Biochemist: The target is a TIGR04076 family protein, with this sequence: MIEVRVVSILEKGKCPFGLKIGDTFQFDEKTPPGICHWAYVVILPFATALRFGGNIPWEEKGVCRVCCPDPNNPVVFEIRRVDK

The starting design is a 93-residue minibinder: SMLRVIRRIFALLRKYLRAGVSPKAQAEFFADLDKLIADAVKSSKHPTMLYLLRGRAKALARILPGIDDPDTRRRIVDDMQRHLEDQLGPAYN

Folding the sequences together gives this model.
Amino acid sequence: MIEVRVVSILEKGKCPFGLKIGDTFQFDEKTPPGICHWAYVVILPFATALRFGGNIPWEEKGVCRVCCPDPNNPVVFEIRRVDK
Amino acid sequence: SMLRVIRRIFALLRKYLRAGVSPKAQAEFFADLDKLIADAVKSSKHPTMLYLLRGRAKALARILPGIDDPDTRRRIVDDMQRHLEDQLGPAYN
């Protein structure tokens, strides 16, 4: 199971889509609700690789951090493999 | 259309997989992808999304060599394409 957690929002911004620090989502075979398309596209390759048992070579095993592309409200996500 | 671009990106990714995900194959994939996206941006209403897709495809290409099983690599590529077509196809026609 892949859990995505909002861990910070840079530039003292606020997500226009309404994401808050502490919000969590699950990535599996279906797209989770509550994430905008830009954040979704940024998260997807990392979440998919982790879901199939891969690791991100520049990150610790089973975890990755990515940031949404909004330069005024950069939401930082932590993507983590939790359970199989 | 966005679907056509996605399909072309994933055709390039599959060519990369067939070449064995070597550093040489990765460089060729990056060059082919850059050209594909540069051409698509010329006539697209959504250039920012195209640049995001380019960056994410490059990230995936750097992840795949660390996954030893070729069948697992292919399943990742297939699953990601399905997700992108389902999510972006209607919105970015």

Where do they meet?

Structural biologist: All the structures and binding effects here are computed, and none is measured. The binder's third and fourth helices cover a largely hydrophobic helical stretch of the target, from His37 to Phe52. Target loops border it, carrying Glu29, Thr31, Ile56 and Trp58.

Biochemist: Each candidate makes swaps in the current lead, initially the starting binder. How does Arg62Gln/Leu84Ala fare?

Structural biologist: It is a predicted loss. Binder Arg62 lies against target Trp58, and binder Leu84 against target Leu44. Shortening both may weaken that packing, but the candidate cannot be placed reliably, so its contacts are unknown.

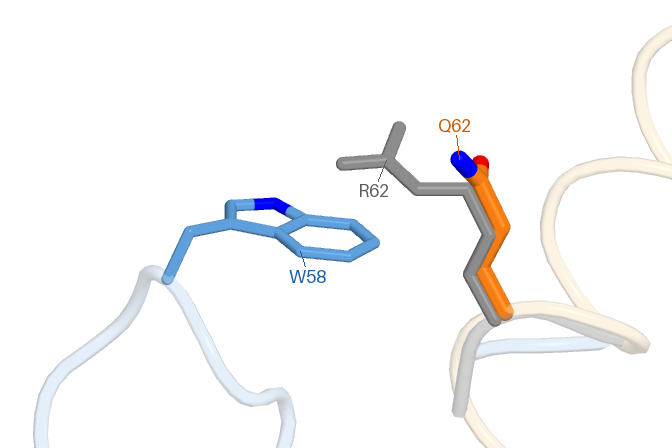
Arg62Gln is shown near target Trp58, with the old side chain gray, the new one orange and target residues blue. Each close-up shows one of several predicted models, with close polar atoms joined by dashes; the description keeps to bonds found in a majority of the models.

Biochemist: What about Thr48Leu/Arg56Ala?

Structural biologist: That is a large predicted gain and becomes the current lead. Binder Leu48 offers target Trp38 a more hydrophobic partner than threonine. Binder Arg56 lies across target Val41, Val42 and Pro45, whereas alanine meets only the proline. Removing a bulky, charged group from this nonpolar patch plausibly helps, though neither swap is tested alone.

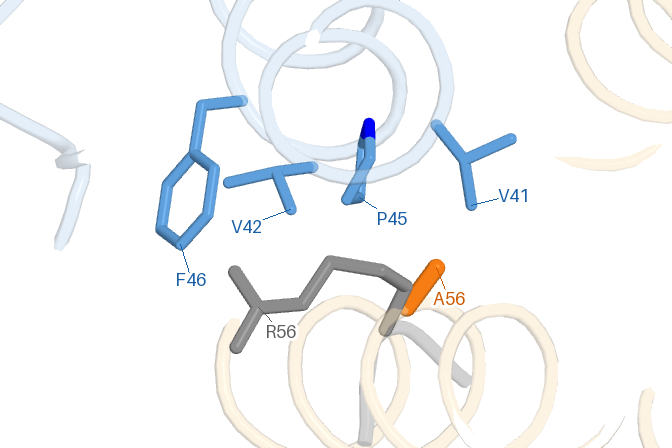
Arg56Ala is shown with target Val41, Val42, Pro45 and Phe46.

Biochemist: And Gly55Asp/Gln87Glu/Leu88Phe?

Structural biologist: The combination is predicted to be advantageous, and all three swaps carry forward. Binder residue 87 keeps target Tyr40 and exchanges contact with target Thr31 for a hydrogen bond to target His37. The larger binder Phe88 reaches target Tyr40 and Val41 as well as His37. Binder residue 55 has no lasting contact either way, so the other two swaps seem likelier contributors.

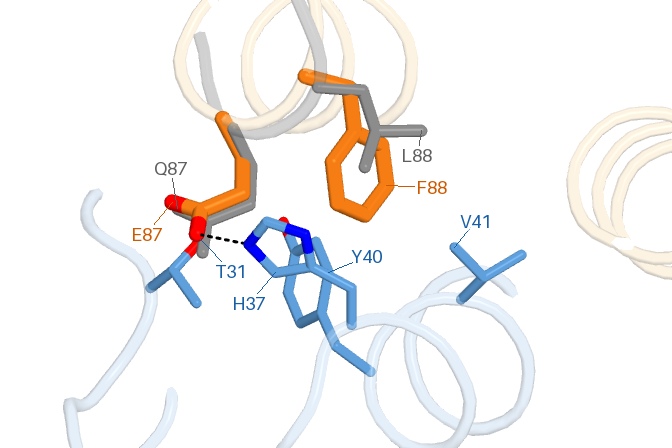
Gln87Glu and Leu88Phe are shown with target Thr31, His37, Tyr40 and Val41.

Biochemist: What does Leu52Ile/Leu60Ile/Glu87Trp do?

Structural biologist: It is inferior by the score. Both isoleucines keep the leucines' partners, with binder Ile52 adding target Val41, and binder Trp87 adds target Thr31. However, binder Asp79 and His83 lose hydrogen bonds to target Thr48 and Thr31, respectively, which may outweigh the extra packing.

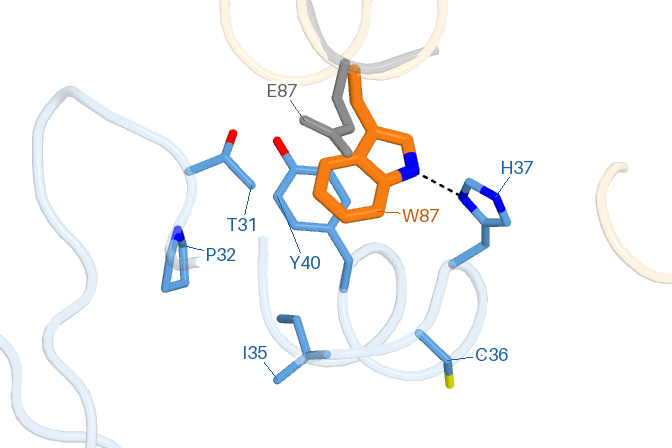
Glu87Trp is shown with target Thr31, His37 and Tyr40.

Biochemist: How about Leu52Ala/Asp79Glu/Glu87Tyr?

Structural biologist: This candidate is more likely to bind, by the model, and becomes the current lead. Binder Ala52 keeps target Trp38 but releases target Pro69. The longer binder Glu79 retains the salt bridge to target Arg51 and lies along target Thr48, Arg51 and Phe52. Binder Tyr87 still hydrogen-bonds to target His37 and adds target Thr31. Fuller packing may help, but tryptophan makes similar contacts there, so tyrosine cannot take sole credit.

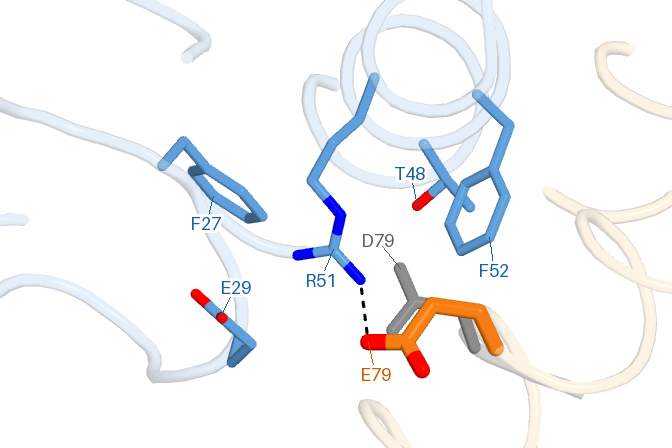
Asp79Glu is shown with target Thr48, Arg51 and Phe52.

Biochemist: What happens with His83Ala/Tyr87Asn?

Structural biologist: The pair is predicted to be damaging. Binder His83 nestles among target Phe27, Glu29, Lys30, Thr31, Tyr40 and Leu44, hydrogen-bonding to that tyrosine and the target's Asp28 backbone. Alanine retains only the leucine contact. Binder Asn87 hydrogen-bonds to target Thr31 and Tyr40 but loses target His37. The new bonds apparently cannot make up for the missing rings.

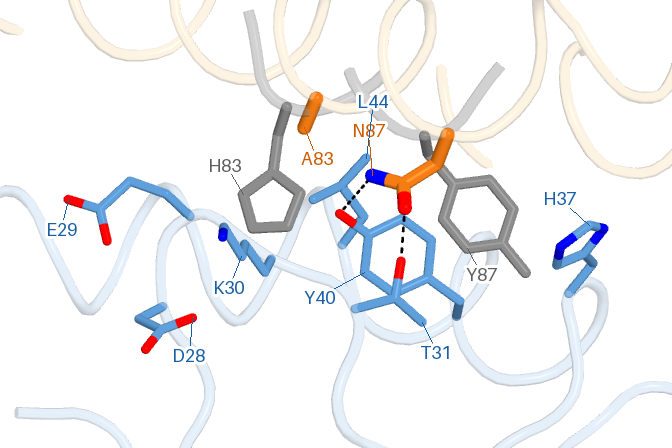
His83Ala and Tyr87Asn are shown with target Asp28, Thr31, His37, Tyr40 and Leu44.

Biochemist: And Gly66Leu/Ile76Gln/His83Tyr?

Structural biologist: A large predicted loss follows, with no dependable placement on the target. Binder Gly66 only grazes target Pro57, but binder Ile76 sits against target Thr48, Ala49 and Phe52, where polar glutamine may fit poorly. Tyrosine may also be too large for the niche around binder His83.

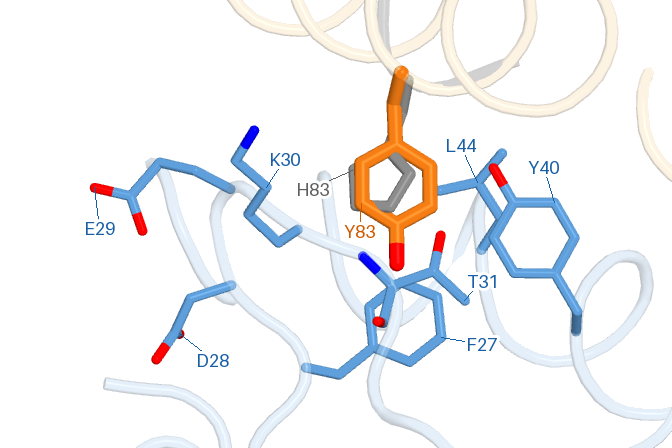
His83Tyr is overlaid on the earlier design's pose, near target Phe27, Asp28, Thr31 and Tyr40.

Biochemist: Where does Leu48Phe/Glu79Trp land?

Structural biologist: It is far inferior by the score. Binder Phe48 still meets target Trp38, although binder Ala52 loses that contact. Binder Trp79 keeps glutamate's neighbors but cannot form its salt bridge with target Arg51. Lost charge pairing and added bulk are plausible causes, despite a new bridge from binder Arg82 to target Glu29.

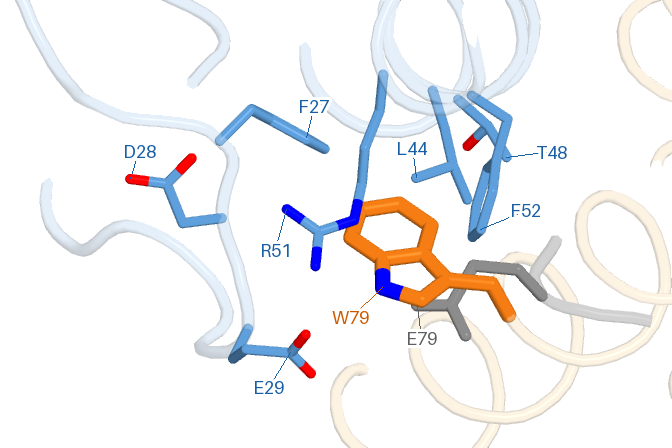
Glu79Trp is shown with target Glu29, Thr48, Arg51 and Phe52.

Biochemist: What of Ala59His/Arg75Ala/Ile76Arg?

Structural biologist: By the model, it is much less likely to bind, and its position is uncertain. Histidine may crowd target Pro45 and Phe46, where binder Ala59 fits. Trimming binder Arg75 probably uncovers part of target Phe52, while binder Arg76 puts a charge where isoleucine supplies hydrophobic packing.

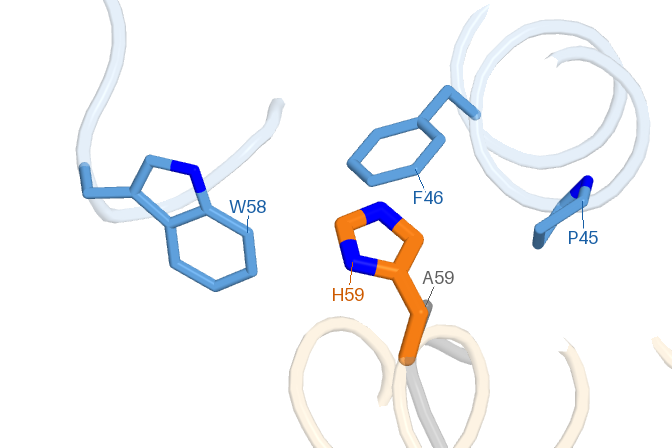
Ala59His is overlaid on the earlier design's pose, near target Pro45, Phe46 and Trp58.

Biochemist: How does Glu79Asp/Tyr87Glu/Phe88Leu compare?

Structural biologist: Restoring these earlier residues gives a predicted loss. Binder Asp79 keeps the salt bridge but no longer lies along target Arg51. Binder Glu87 loses target His37, although binder Leu88 picks it up. Binder His83 also sheds some packing, suggesting a looser fit along the fourth helix.

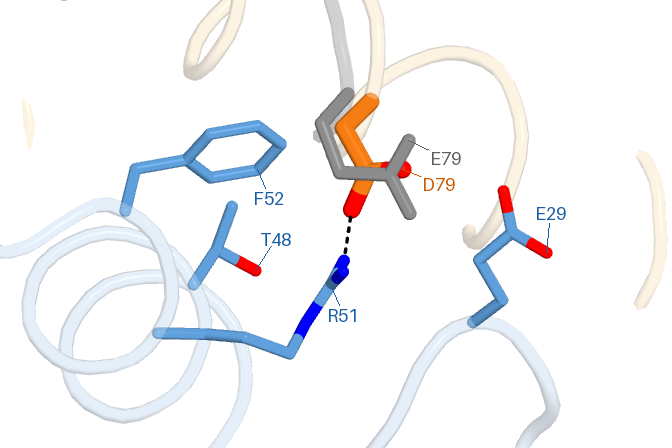
Glu79Asp is shown with target Glu29, Thr48, Arg51 and Phe52.

Biochemist: And Ile63Asn/Arg75Tyr/Met80Asn?

Structural biologist: That set is predicted to be severely damaging, and no trustworthy complex emerges. In the current lead, binder Ile63 meets target Phe46 and Ile56, and binder Met80 meets target Leu44 and Pro45. Asparagine probably suits neither patch, since burying an amide without hydrogen-bond partners is costly. The tyrosine's effect beside target Phe52 cannot be separated out.

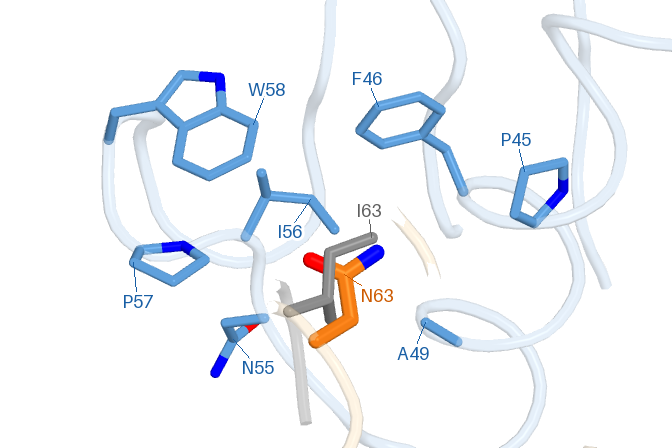
Ile63Asn is shown with target Pro45, Phe46, Ala49 and Ile56.

Biochemist: What comes of Ile76Lys/Glu79Ala/Tyr92Arg?

Structural biologist: The predicted loss is large, and the binding arrangement is unresolved. Lysine replaces hydrophobic binder Ile76, while alanine removes the acid paired with target Arg51, so both packing and electrostatics may suffer. Binder Tyr92 has no persistent target contact to lose.

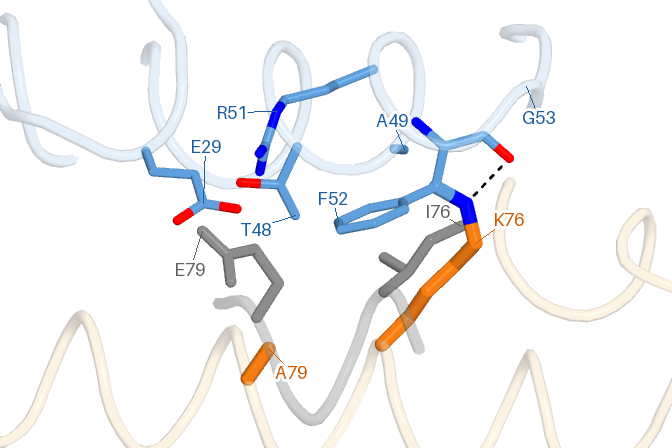
Ile76Lys and Glu79Ala are shown with target Thr48, Ala49, Arg51 and Phe52.

Biochemist: How about Ala59Met/Ile76Met/Tyr92Asn?

Structural biologist: By the score, it is markedly inferior. Binder Met76 keeps isoleucine's partners, and binder Asn92 makes no stable contact. Binder Met59 keeps target Phe46 but trades target Pro45 for Trp58, while binder Ala56 also loses that proline. Extra bulk may displace the third helix, though the contacts hardly explain so large a drop.

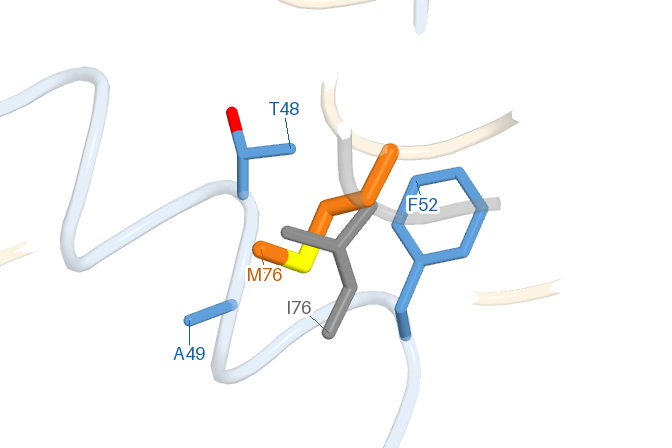
Ile76Met is shown with target Thr48, Ala49 and Phe52.

Biochemist: What does Met49Ser/Tyr87Gln give?

Structural biologist: It gives a large predicted loss. Binder Met49 rests against target His37 and Trp38, and serine seems too short to reach them. Binder Gln87 hydrogen-bonds to target Thr31 instead of His37, while binder His83 loses packing with target Thr31 and Tyr40. Either swap could weaken this end of the interface.

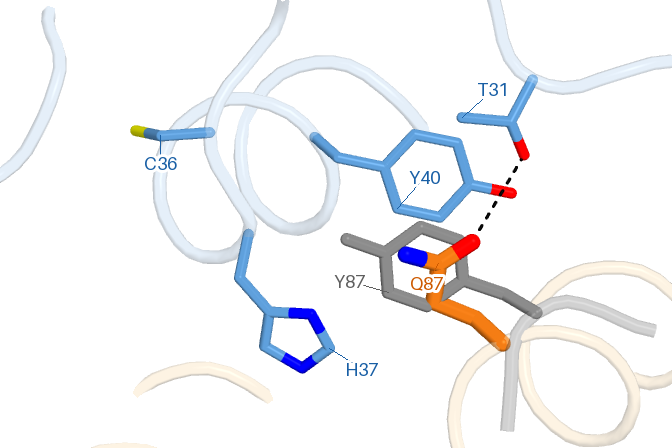
Tyr87Gln is shown with target Thr31, Cys36, His37 and Tyr40.

Biochemist: And Leu60Arg/Arg82Asn?

Structural biologist: The model finds it far less likely to bind and cannot settle its orientation. Binder Leu60 only brushes target Pro45, but arginine would bring charge toward that nonpolar surface. Shortening binder Arg82 may also break its hydrogen bond to the target's Glu29 backbone.

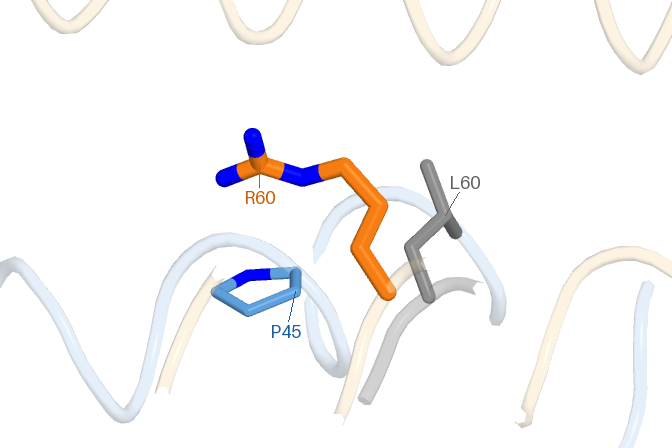
Leu60Arg is shown with target Pro45.

Biochemist: How does Leu53Phe/Ile63Met/Glu79Asp do?

Structural biologist: It is predicted to be strongly damaging. Binder Phe53 engages target Val41 more fully, and binder Met63 adds target Pro45 and Ala49. Binder Asp79 keeps its salt bridge but packs less, while binder Ile67 and Ile76 lose target Gly54 and Ala49, respectively. The new contacts may come at the expense of the surrounding fit.

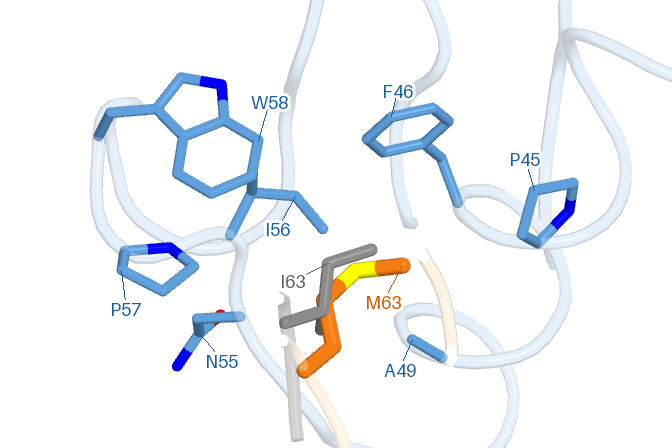
Ile63Met is shown with target Pro45, Phe46, Ala49 and Ile56.

Biochemist: What about Arg62Gln/Arg75Phe/Glu79Arg?

Structural biologist: That is a steep predicted loss, with no reliable structure to inspect. Replacing binder Glu79 with arginine probably turns attraction to target Arg51 into repulsion. The other swaps replace side chains lying against target Trp58 and Phe52, and may contribute too.

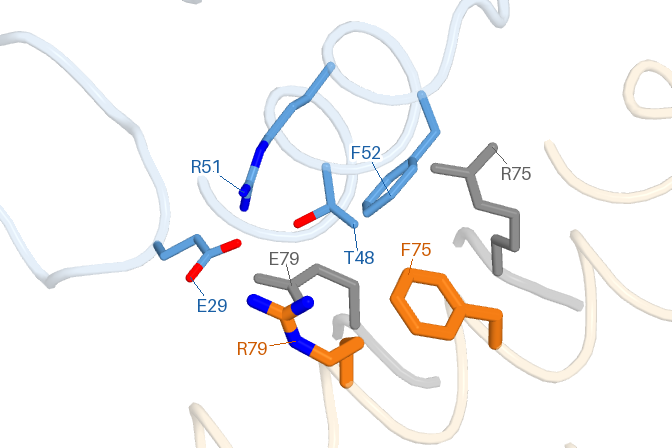
Glu79Arg and Arg75Phe are shown with target Glu29, Thr48, Arg51 and Phe52.

Biochemist: Which design is best overall?

Structural biologist: The one carrying Thr48Leu/Leu52Ala/Gly55Asp/Arg56Ala/Asp79Glu/Gln87Tyr/Leu88Phe is far superior to the start by the score, with a confidently predicted interface. Its sequence is: SMLRVIRRIFALLRKYLRAGVSPKAQAEFFADLDKLIADAVKSSKHPLMLYALRDAAKALARILPGIDDPDTRRRIVDEMQRHLEDYFGPAYN

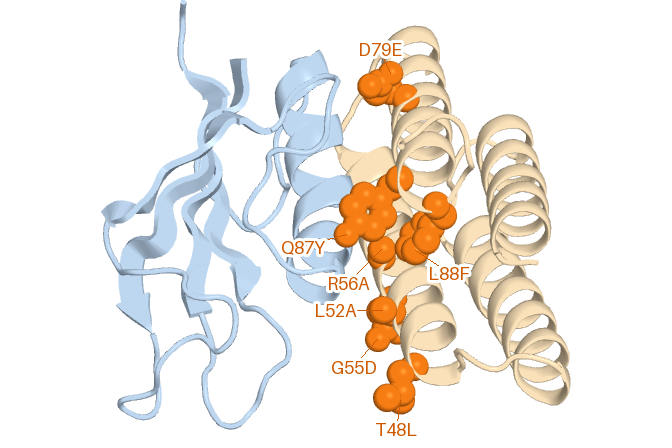
The final complex shows the target in pale blue and the binder in pale orange, with side chains that differ from the start as orange spheres.

Biochemist: So what does this target want from a binder?

Structural biologist: The swaps come in groups, so individual preferences are inferences. On the binder's third helix, the predictions favor hydrophobic Leu48 and Met49 against target Trp38, small Ala56 and Ala59 over target Pro45, and branched Ile63 against target Phe46 and Ile56.

On the fourth helix, they favor nonpolar binder Ile76 and Met80, with binder Glu79 supplying both charge and reach toward target Arg51. Binder His83 and Tyr87 combine ring packing with hydrogen bonds around target Tyr40 and His37.

The predictions argue against polar or charged replacements at binder positions 60, 63, 76 and 80, extra bulk at 59, a short side chain at 49, losing the acid at 79, and replacing the histidine at 83. They favor a close, chemically matched fit over simply adding contacts.